The target is UPF0235 protein G4O13_00445 from Chloroflexota, possibly a single domain of it.

Target sequence: MSQKKATIQVHVQPGARSNELSWLEDGILRVKVTAPPRKGRANQALVALMAEVLGVPKSAVQIIRGTTGRRKLLAIQGLDSGELKKRLSVVEAGK

Starting antibody Fv, numbered sequentially along each chain: VH: QVQLKQSGPGLVQPSQSLSITCTVSGFSLTSYVDHWVRQSPGKGLEWLGVIWSSGAISYNTPFTSRLSINKDNSKSQVFFKMNSLQSNDTAIYYCARQDSYSPGVFDYWGQGTLVTVSA VL: DILLTQSPVILSVSPGERVSFSCRASQSIDNDLHWYQQRTNGSPRLLIKYASTLESGIPSRFSGSGSGTDFTLSINSVESEDIADYYCQQTDSGPLTFGAGTKLELK

All structures here are modeled, and the effects on binding are estimates that no experiment has tested.

## Mutant 1: VH S53P

VH S53, in CDR-H2, hydrogen-bonds through both backbone and side chain to E52 on a target helix. With proline here, the Fv is predicted to be a tighter binder than the starting design, and becomes the current lead. The proline rests against target E52, as VH W52 now does too. Its ring may stiffen the loop in a useful shape, outweighing the lost hydrogen bonds.

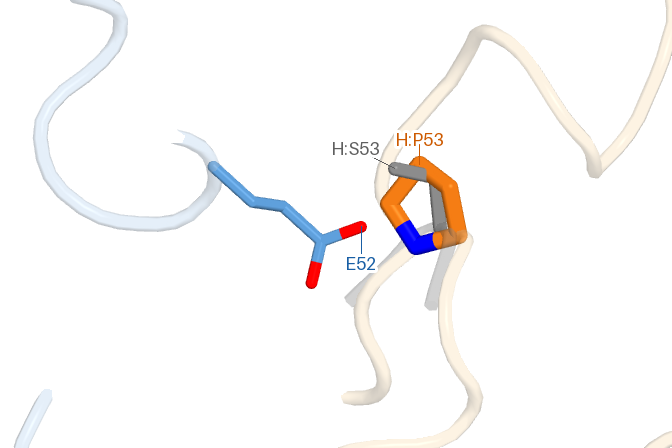
VH S53P beside target E52, with the old side chain gray, the new one orange and the target blue. Here and below, any dashes link polar atoms that lie close in one sampled model; the description keeps to bonds found in a majority of the models.

## Mutant 2: VH S54N + G55S

VH S54 hydrogen-bonds to target E52, while VH G55 grazes target N19. Predicted binding suffers badly. VH N54 keeps the bonds and adds contacts with target N19 and L49, but VH T61 loses its bond to target E92. Giving up a flexible glycine may strain the loop, though neither replacement can be blamed individually.

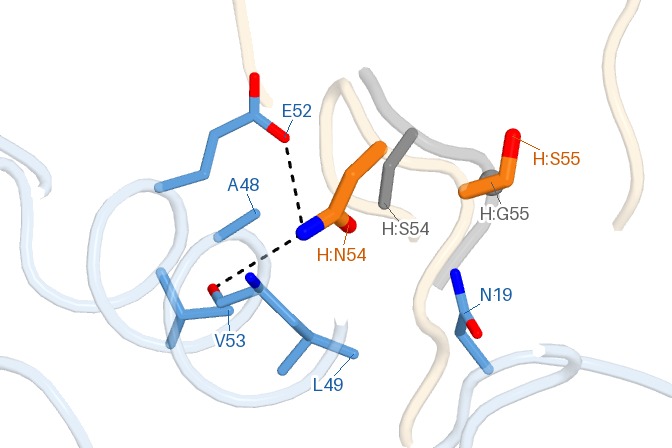
VH S54N + G55S with target N19, L49 and E52.

## Mutant 3: VH A56E + VL D92L

VH A56 lies against target N19, and VL D92, in CDR-L3, forms a salt bridge with target K85. The pair probably impairs binding severely. No reliable bound structure emerges. A glutamate near target E20 and E52 could be repelled, but the leucine may also contribute.

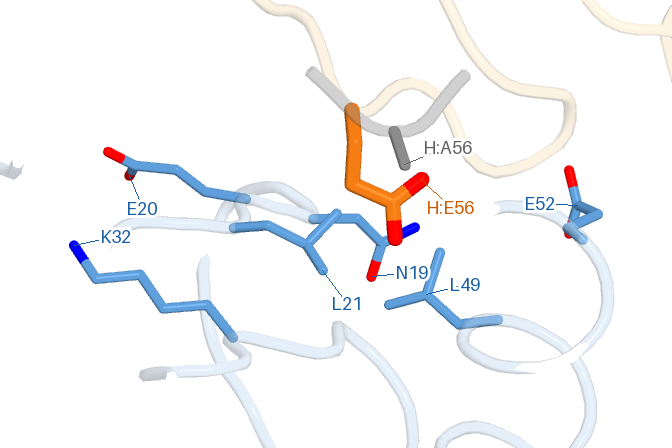
VH A56E with target N19, E20, L21 and E52.

## Mutant 4: VH G104Y

VH G104, in CDR-H3, only brushes target V90. Once tyrosine is introduced, the modeled interaction weakens sharply. The Fv has no dependable placement on the target, perhaps because this version of the interface cannot adjust to the large ring.

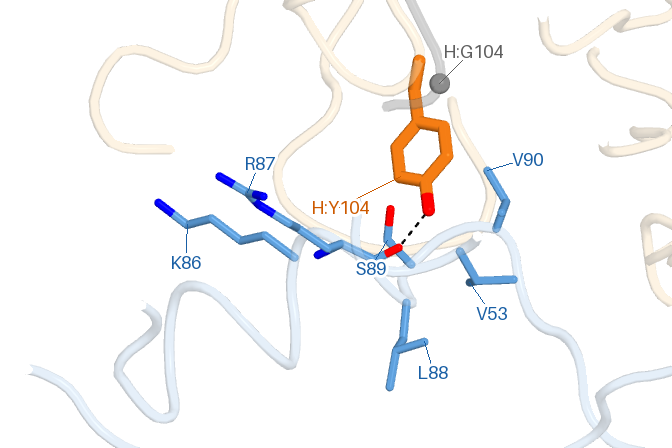
VH G104Y with target V53, R87 and V90.

## Mutant 5: VH A56L

VH A56, the alanine against target N19, now changes alone. The resulting Fv is predicted to bind about as tightly as the current lead, which stays. Leucine reaches target E20, L21 and L49 as well, but VH W52, P53 and T61 each lose a contact, so gains and losses may cancel.

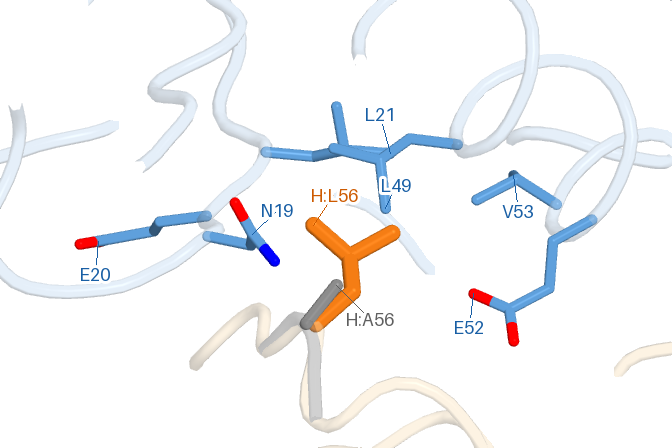
VH A56L with target N19, E20, L21 and L49.

## Mutant 6: VL D92N

This replacement removes the charge that pairs with target K85 while keeping the side chain's size. Predicted binding improves, and the mutant becomes the current lead. VL N92 only skims target K86 and S89, and VH T61 and VL G94 lose hydrogen bonds. The salt bridge appears dispensable, but the contacts do not explain the gain.

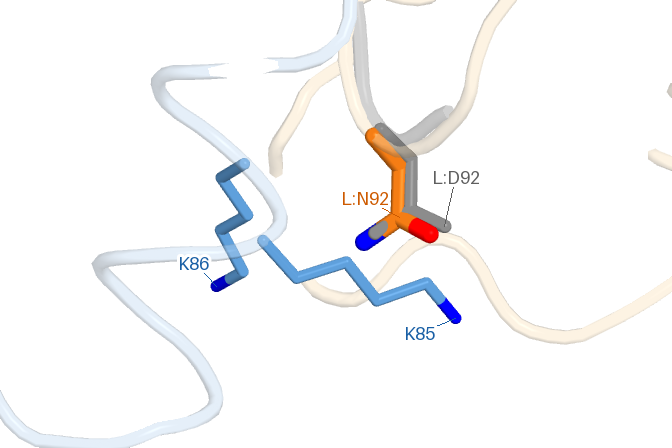
VL D92N with target K85 and K86.

## Mutant 7: VH V50A

VH V50, in CDR-H2, makes only marginal contact with target V90. Shortening it probably impairs binding greatly. The alanine has no stable target contact, although VH S58 gains a bond to the backbone of target V90. The valine may help shape the hydrophobic pocket around that residue, a role that direct contacts would understate.

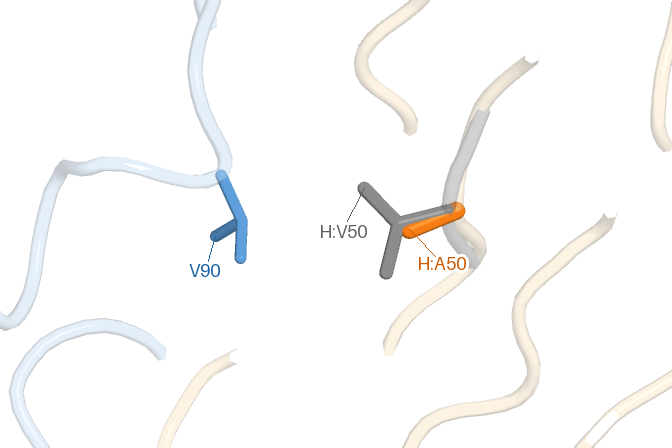
VH V50A beside target V90.

## Mutant 8: VH S58W

VH S58 hydrogen-bonds to the target backbone at L21 and E92. With tryptophan in its place, the computed interaction weakens drastically, and no convincing complex forms. A small hydroxyl can approach a backbone closely, whereas an indole probably crowds it.

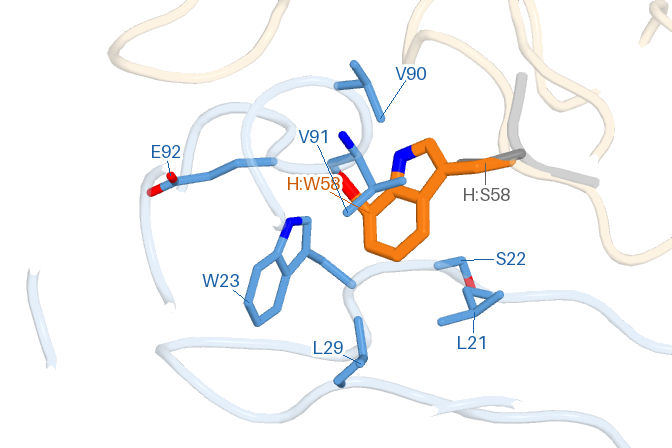
VH S58W with target L21, W23, V90 and E92.

## Mutant 9: VH A56H

Histidine replaces the methyl group that touches target N19. This Fv is expected to be a looser binder than the current lead. The ring contacts target N19, E20 and L49, but a rigid, polar group may suit this partly hydrophobic spot less well than alanine or leucine.

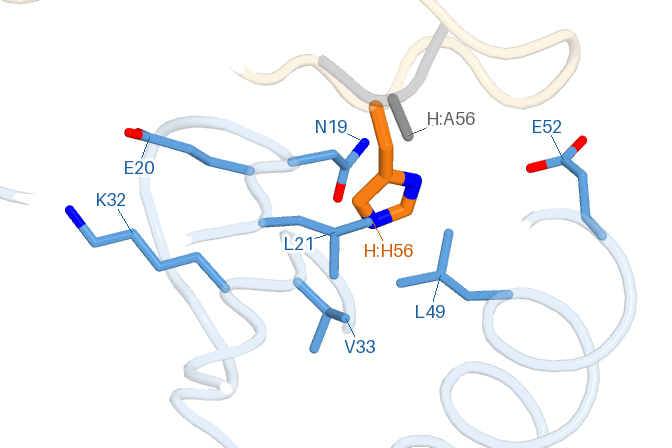
VH A56H with target N19, E20 and L49.

## Mutant 10: VH H35A + G55Q

VH H35, in CDR-H1, presses against target V90, and VH G55 lightly touches target N19. Predicted binding suffers. The alanine no longer reaches the target, although VH V50 now packs against V90, and the glutamine adds no firm contact. A less filled pocket or the lost glycine could be responsible.

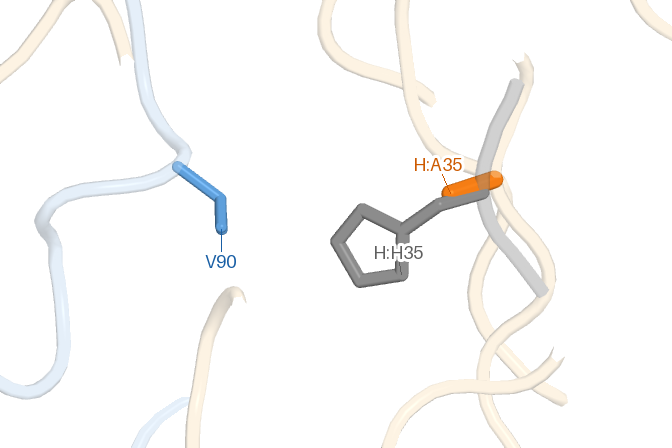
VH H35A beside target V90.

## Mutant 11: VH Y59H

VH Y59, in CDR-H2, has only glancing contact with target E92. Histidine probably makes little difference to binding, and the current lead stays. The new ring touches E92 just as lightly, suggesting that the tyrosine hydroxyl contributes little.

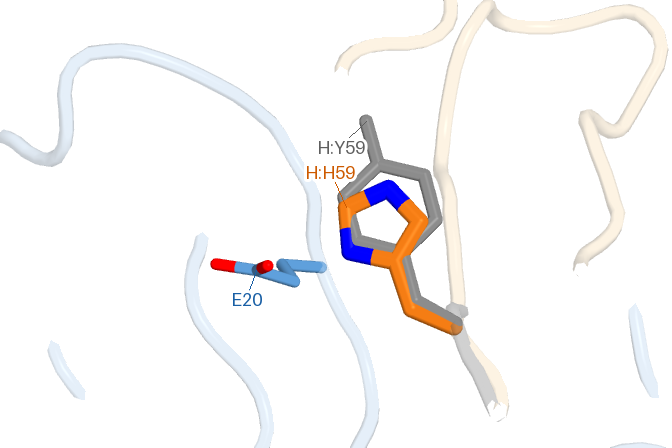
VH Y59H with target E20.

## Mutant 12: VL L96E

VL L96, in CDR-L3, sits against target S89 and V90. Once glutamate is introduced, the predicted interaction weakens greatly. The model finds no trustworthy binding arrangement. Burying a carboxylate against a valine would cost hydration without supplying a compensating charge.

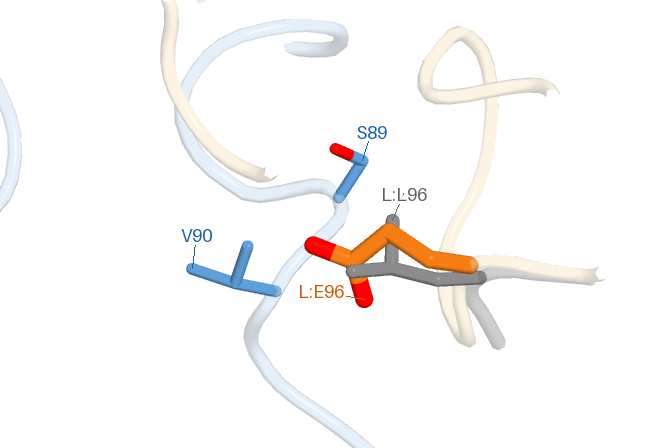
VL L96E overlaid on the earlier design's pose, with target S89 and V90.

## Mutant 13: VH G104Y + VL S93L

VH G104 brushes target V90, and VL S93 skims target K85 and S89. The resulting Fv is a tighter predicted binder and becomes the current lead. VH Y104 packs against target R87 and V90 and hydrogen-bonds to the R87 backbone, while VL L93 only grazes target S89. VL G94 regains a bond to S89, and VH H35 loses contact with V90.

The same tyrosine fares badly in mutant 4, which lacks both VL D92N and S93L. Changes in CDR-L3 may let the target settle where the ring fits, but neither new replacement can take the credit alone.

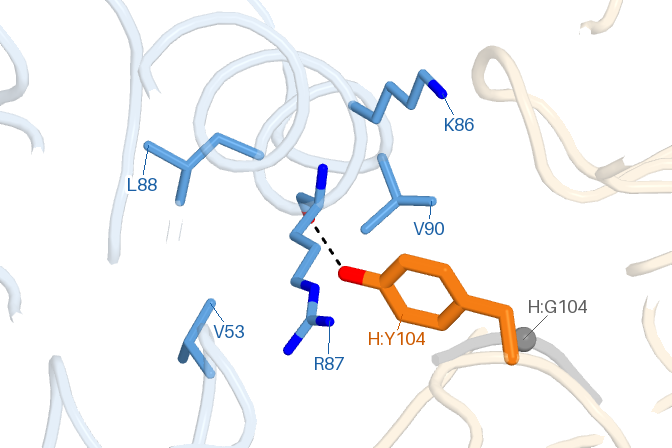
VH G104Y with target R87, L88 and V90, the old binder overlaid on the new pose.

## Mutant 14: VH S54V + Y59L

In the current lead, VH S54 bonds to target N19 and E52 through its backbone and to E52 through its hydroxyl, while VH Y59 lightly touches target E92. Predicted binding is essentially unaffected, so neither replacement is kept. Valine preserves the backbone bonds and leans on E52, which may offset the lost hydroxyl. Leucine stays at the fringe of the interface.

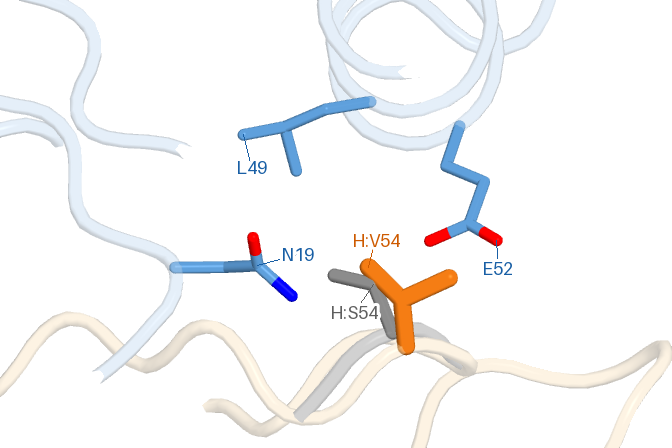
VH S54V with target N19, L49 and E52.

## Mutant 15: VH A56L

VH A56 still contacts target N19 in the updated lead. Leucine probably makes no real difference to binding and is not carried forward. It again adds target E20, L21 and L49, this time with no losses elsewhere, so the extra contact itself seems to be worth little.

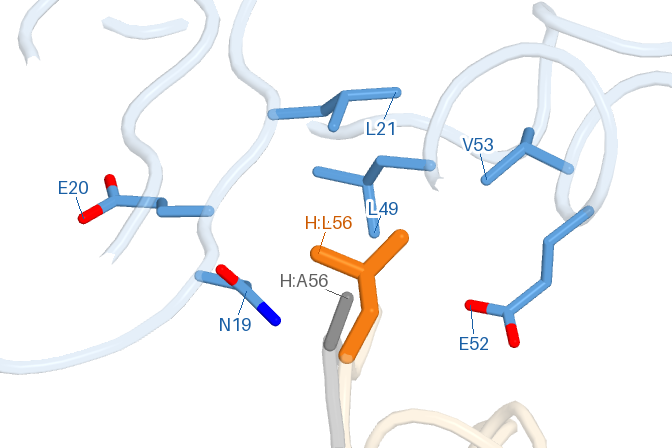
VH A56L with target N19, E20, L21 and L49.

## Mutant 16: VH A56L + VL E55Q

The replacement beside target N19 is joined by one at VL E55, a CDR-L2 residue with no consistent target contact. With both introduced, the modeled interaction is about unchanged, and the current lead stays. Leucine makes the same contacts as before. The glutamine remains out of touch with the target, so the charge there probably matters little.

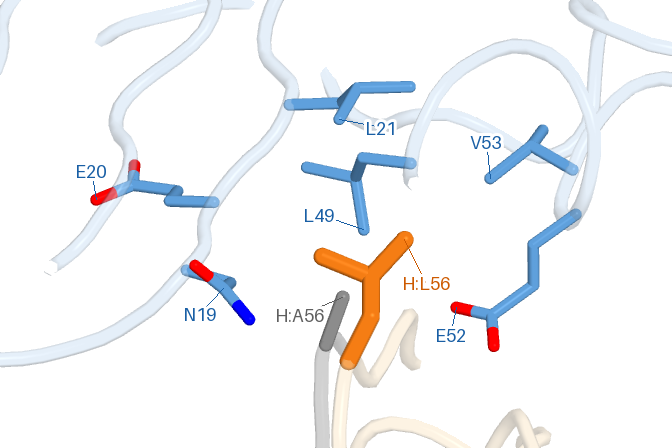
VH A56L with target N19, L21, L49 and V53.

## Mutant 17: VH Y59N

Asparagine replaces the tyrosine that grazes target E92. This Fv is predicted to be a far looser binder than the current lead, despite a new bond from the VH N59 backbone to E92. The contacts do not account for the drop. Since histidine and leucine appear tolerated, a larger side chain may be needed to support the loop.

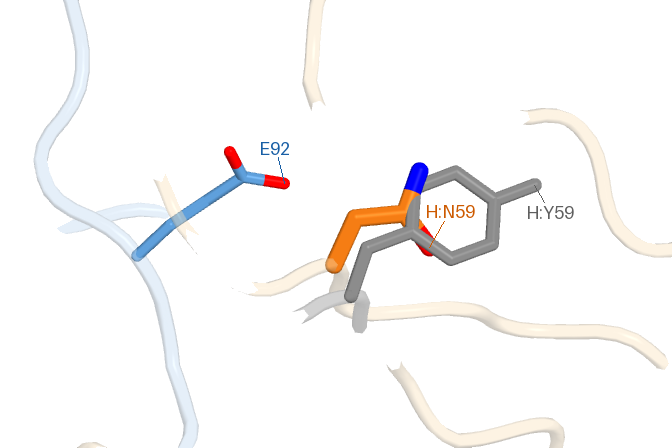
VH Y59N beside target E92.

## What the target asks of a binder

The best design is mutant 13, carrying VH S53P + G104Y and VL D92N + S93L. It is predicted to bind far better than the starting Fv, with a confidently modeled interface.

Final sequence: VH: QVQLKQSGPGLVQPSQSLSITCTVSGFSLTSYVDHWVRQSPGKGLEWLGVIWPSGAISYNTPFTSRLSINKDNSKSQVFFKMNSLQSNDTAIYYCARQDSYSPYVFDYWGQGTLVTVSA VL: DILLTQSPVILSVSPGERVSFSCRASQSIDNDLHWYQQRTNGSPRLLIKYASTLESGIPSRFSGSGSGTDFTLSINSVESEDIADYYCQQTNLGPLTFGAGTKLELK

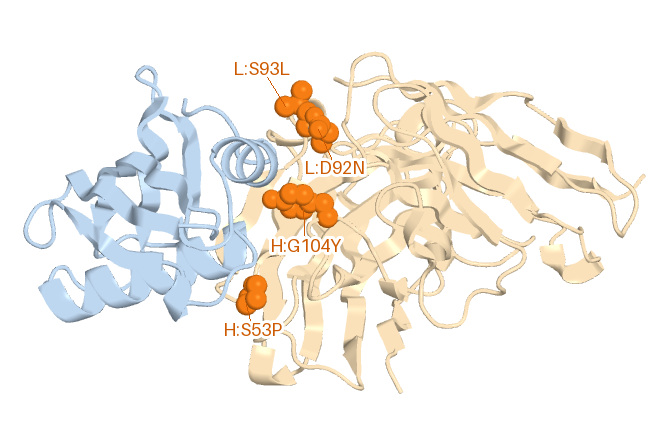
The final complex, with the target pale blue, the binder pale orange and the changed side chains as orange spheres.

The predictions favor a hydrophobic enclosure for target V90, built from VH W47, W52 and Y104 and VL L96, with valine kept at VH 50. The tyrosine also engages target R87, but is favored only alongside the two CDR-L3 replacements. Target E52 suits proline at VH 53 and backbone hydrogen bonding from VH 54. Small residues at VH S58 and VL G94 bond to target V90 and S89, respectively. VL D30 and D32 pair with target K86, though neither is varied here, while VL 92 does better with neutral asparagine than with aspartate.

The models discourage charge at VL 96, a large ring at VH 58, alanine at VH 50, histidine at VH 56 and asparagine at VH 59. VH G55 is safest left alone, although its replacements appear only in pairs. Extra contact from leucine at VH 56 brings no predicted gain, so how a side chain fits seems to matter more than how much it touches.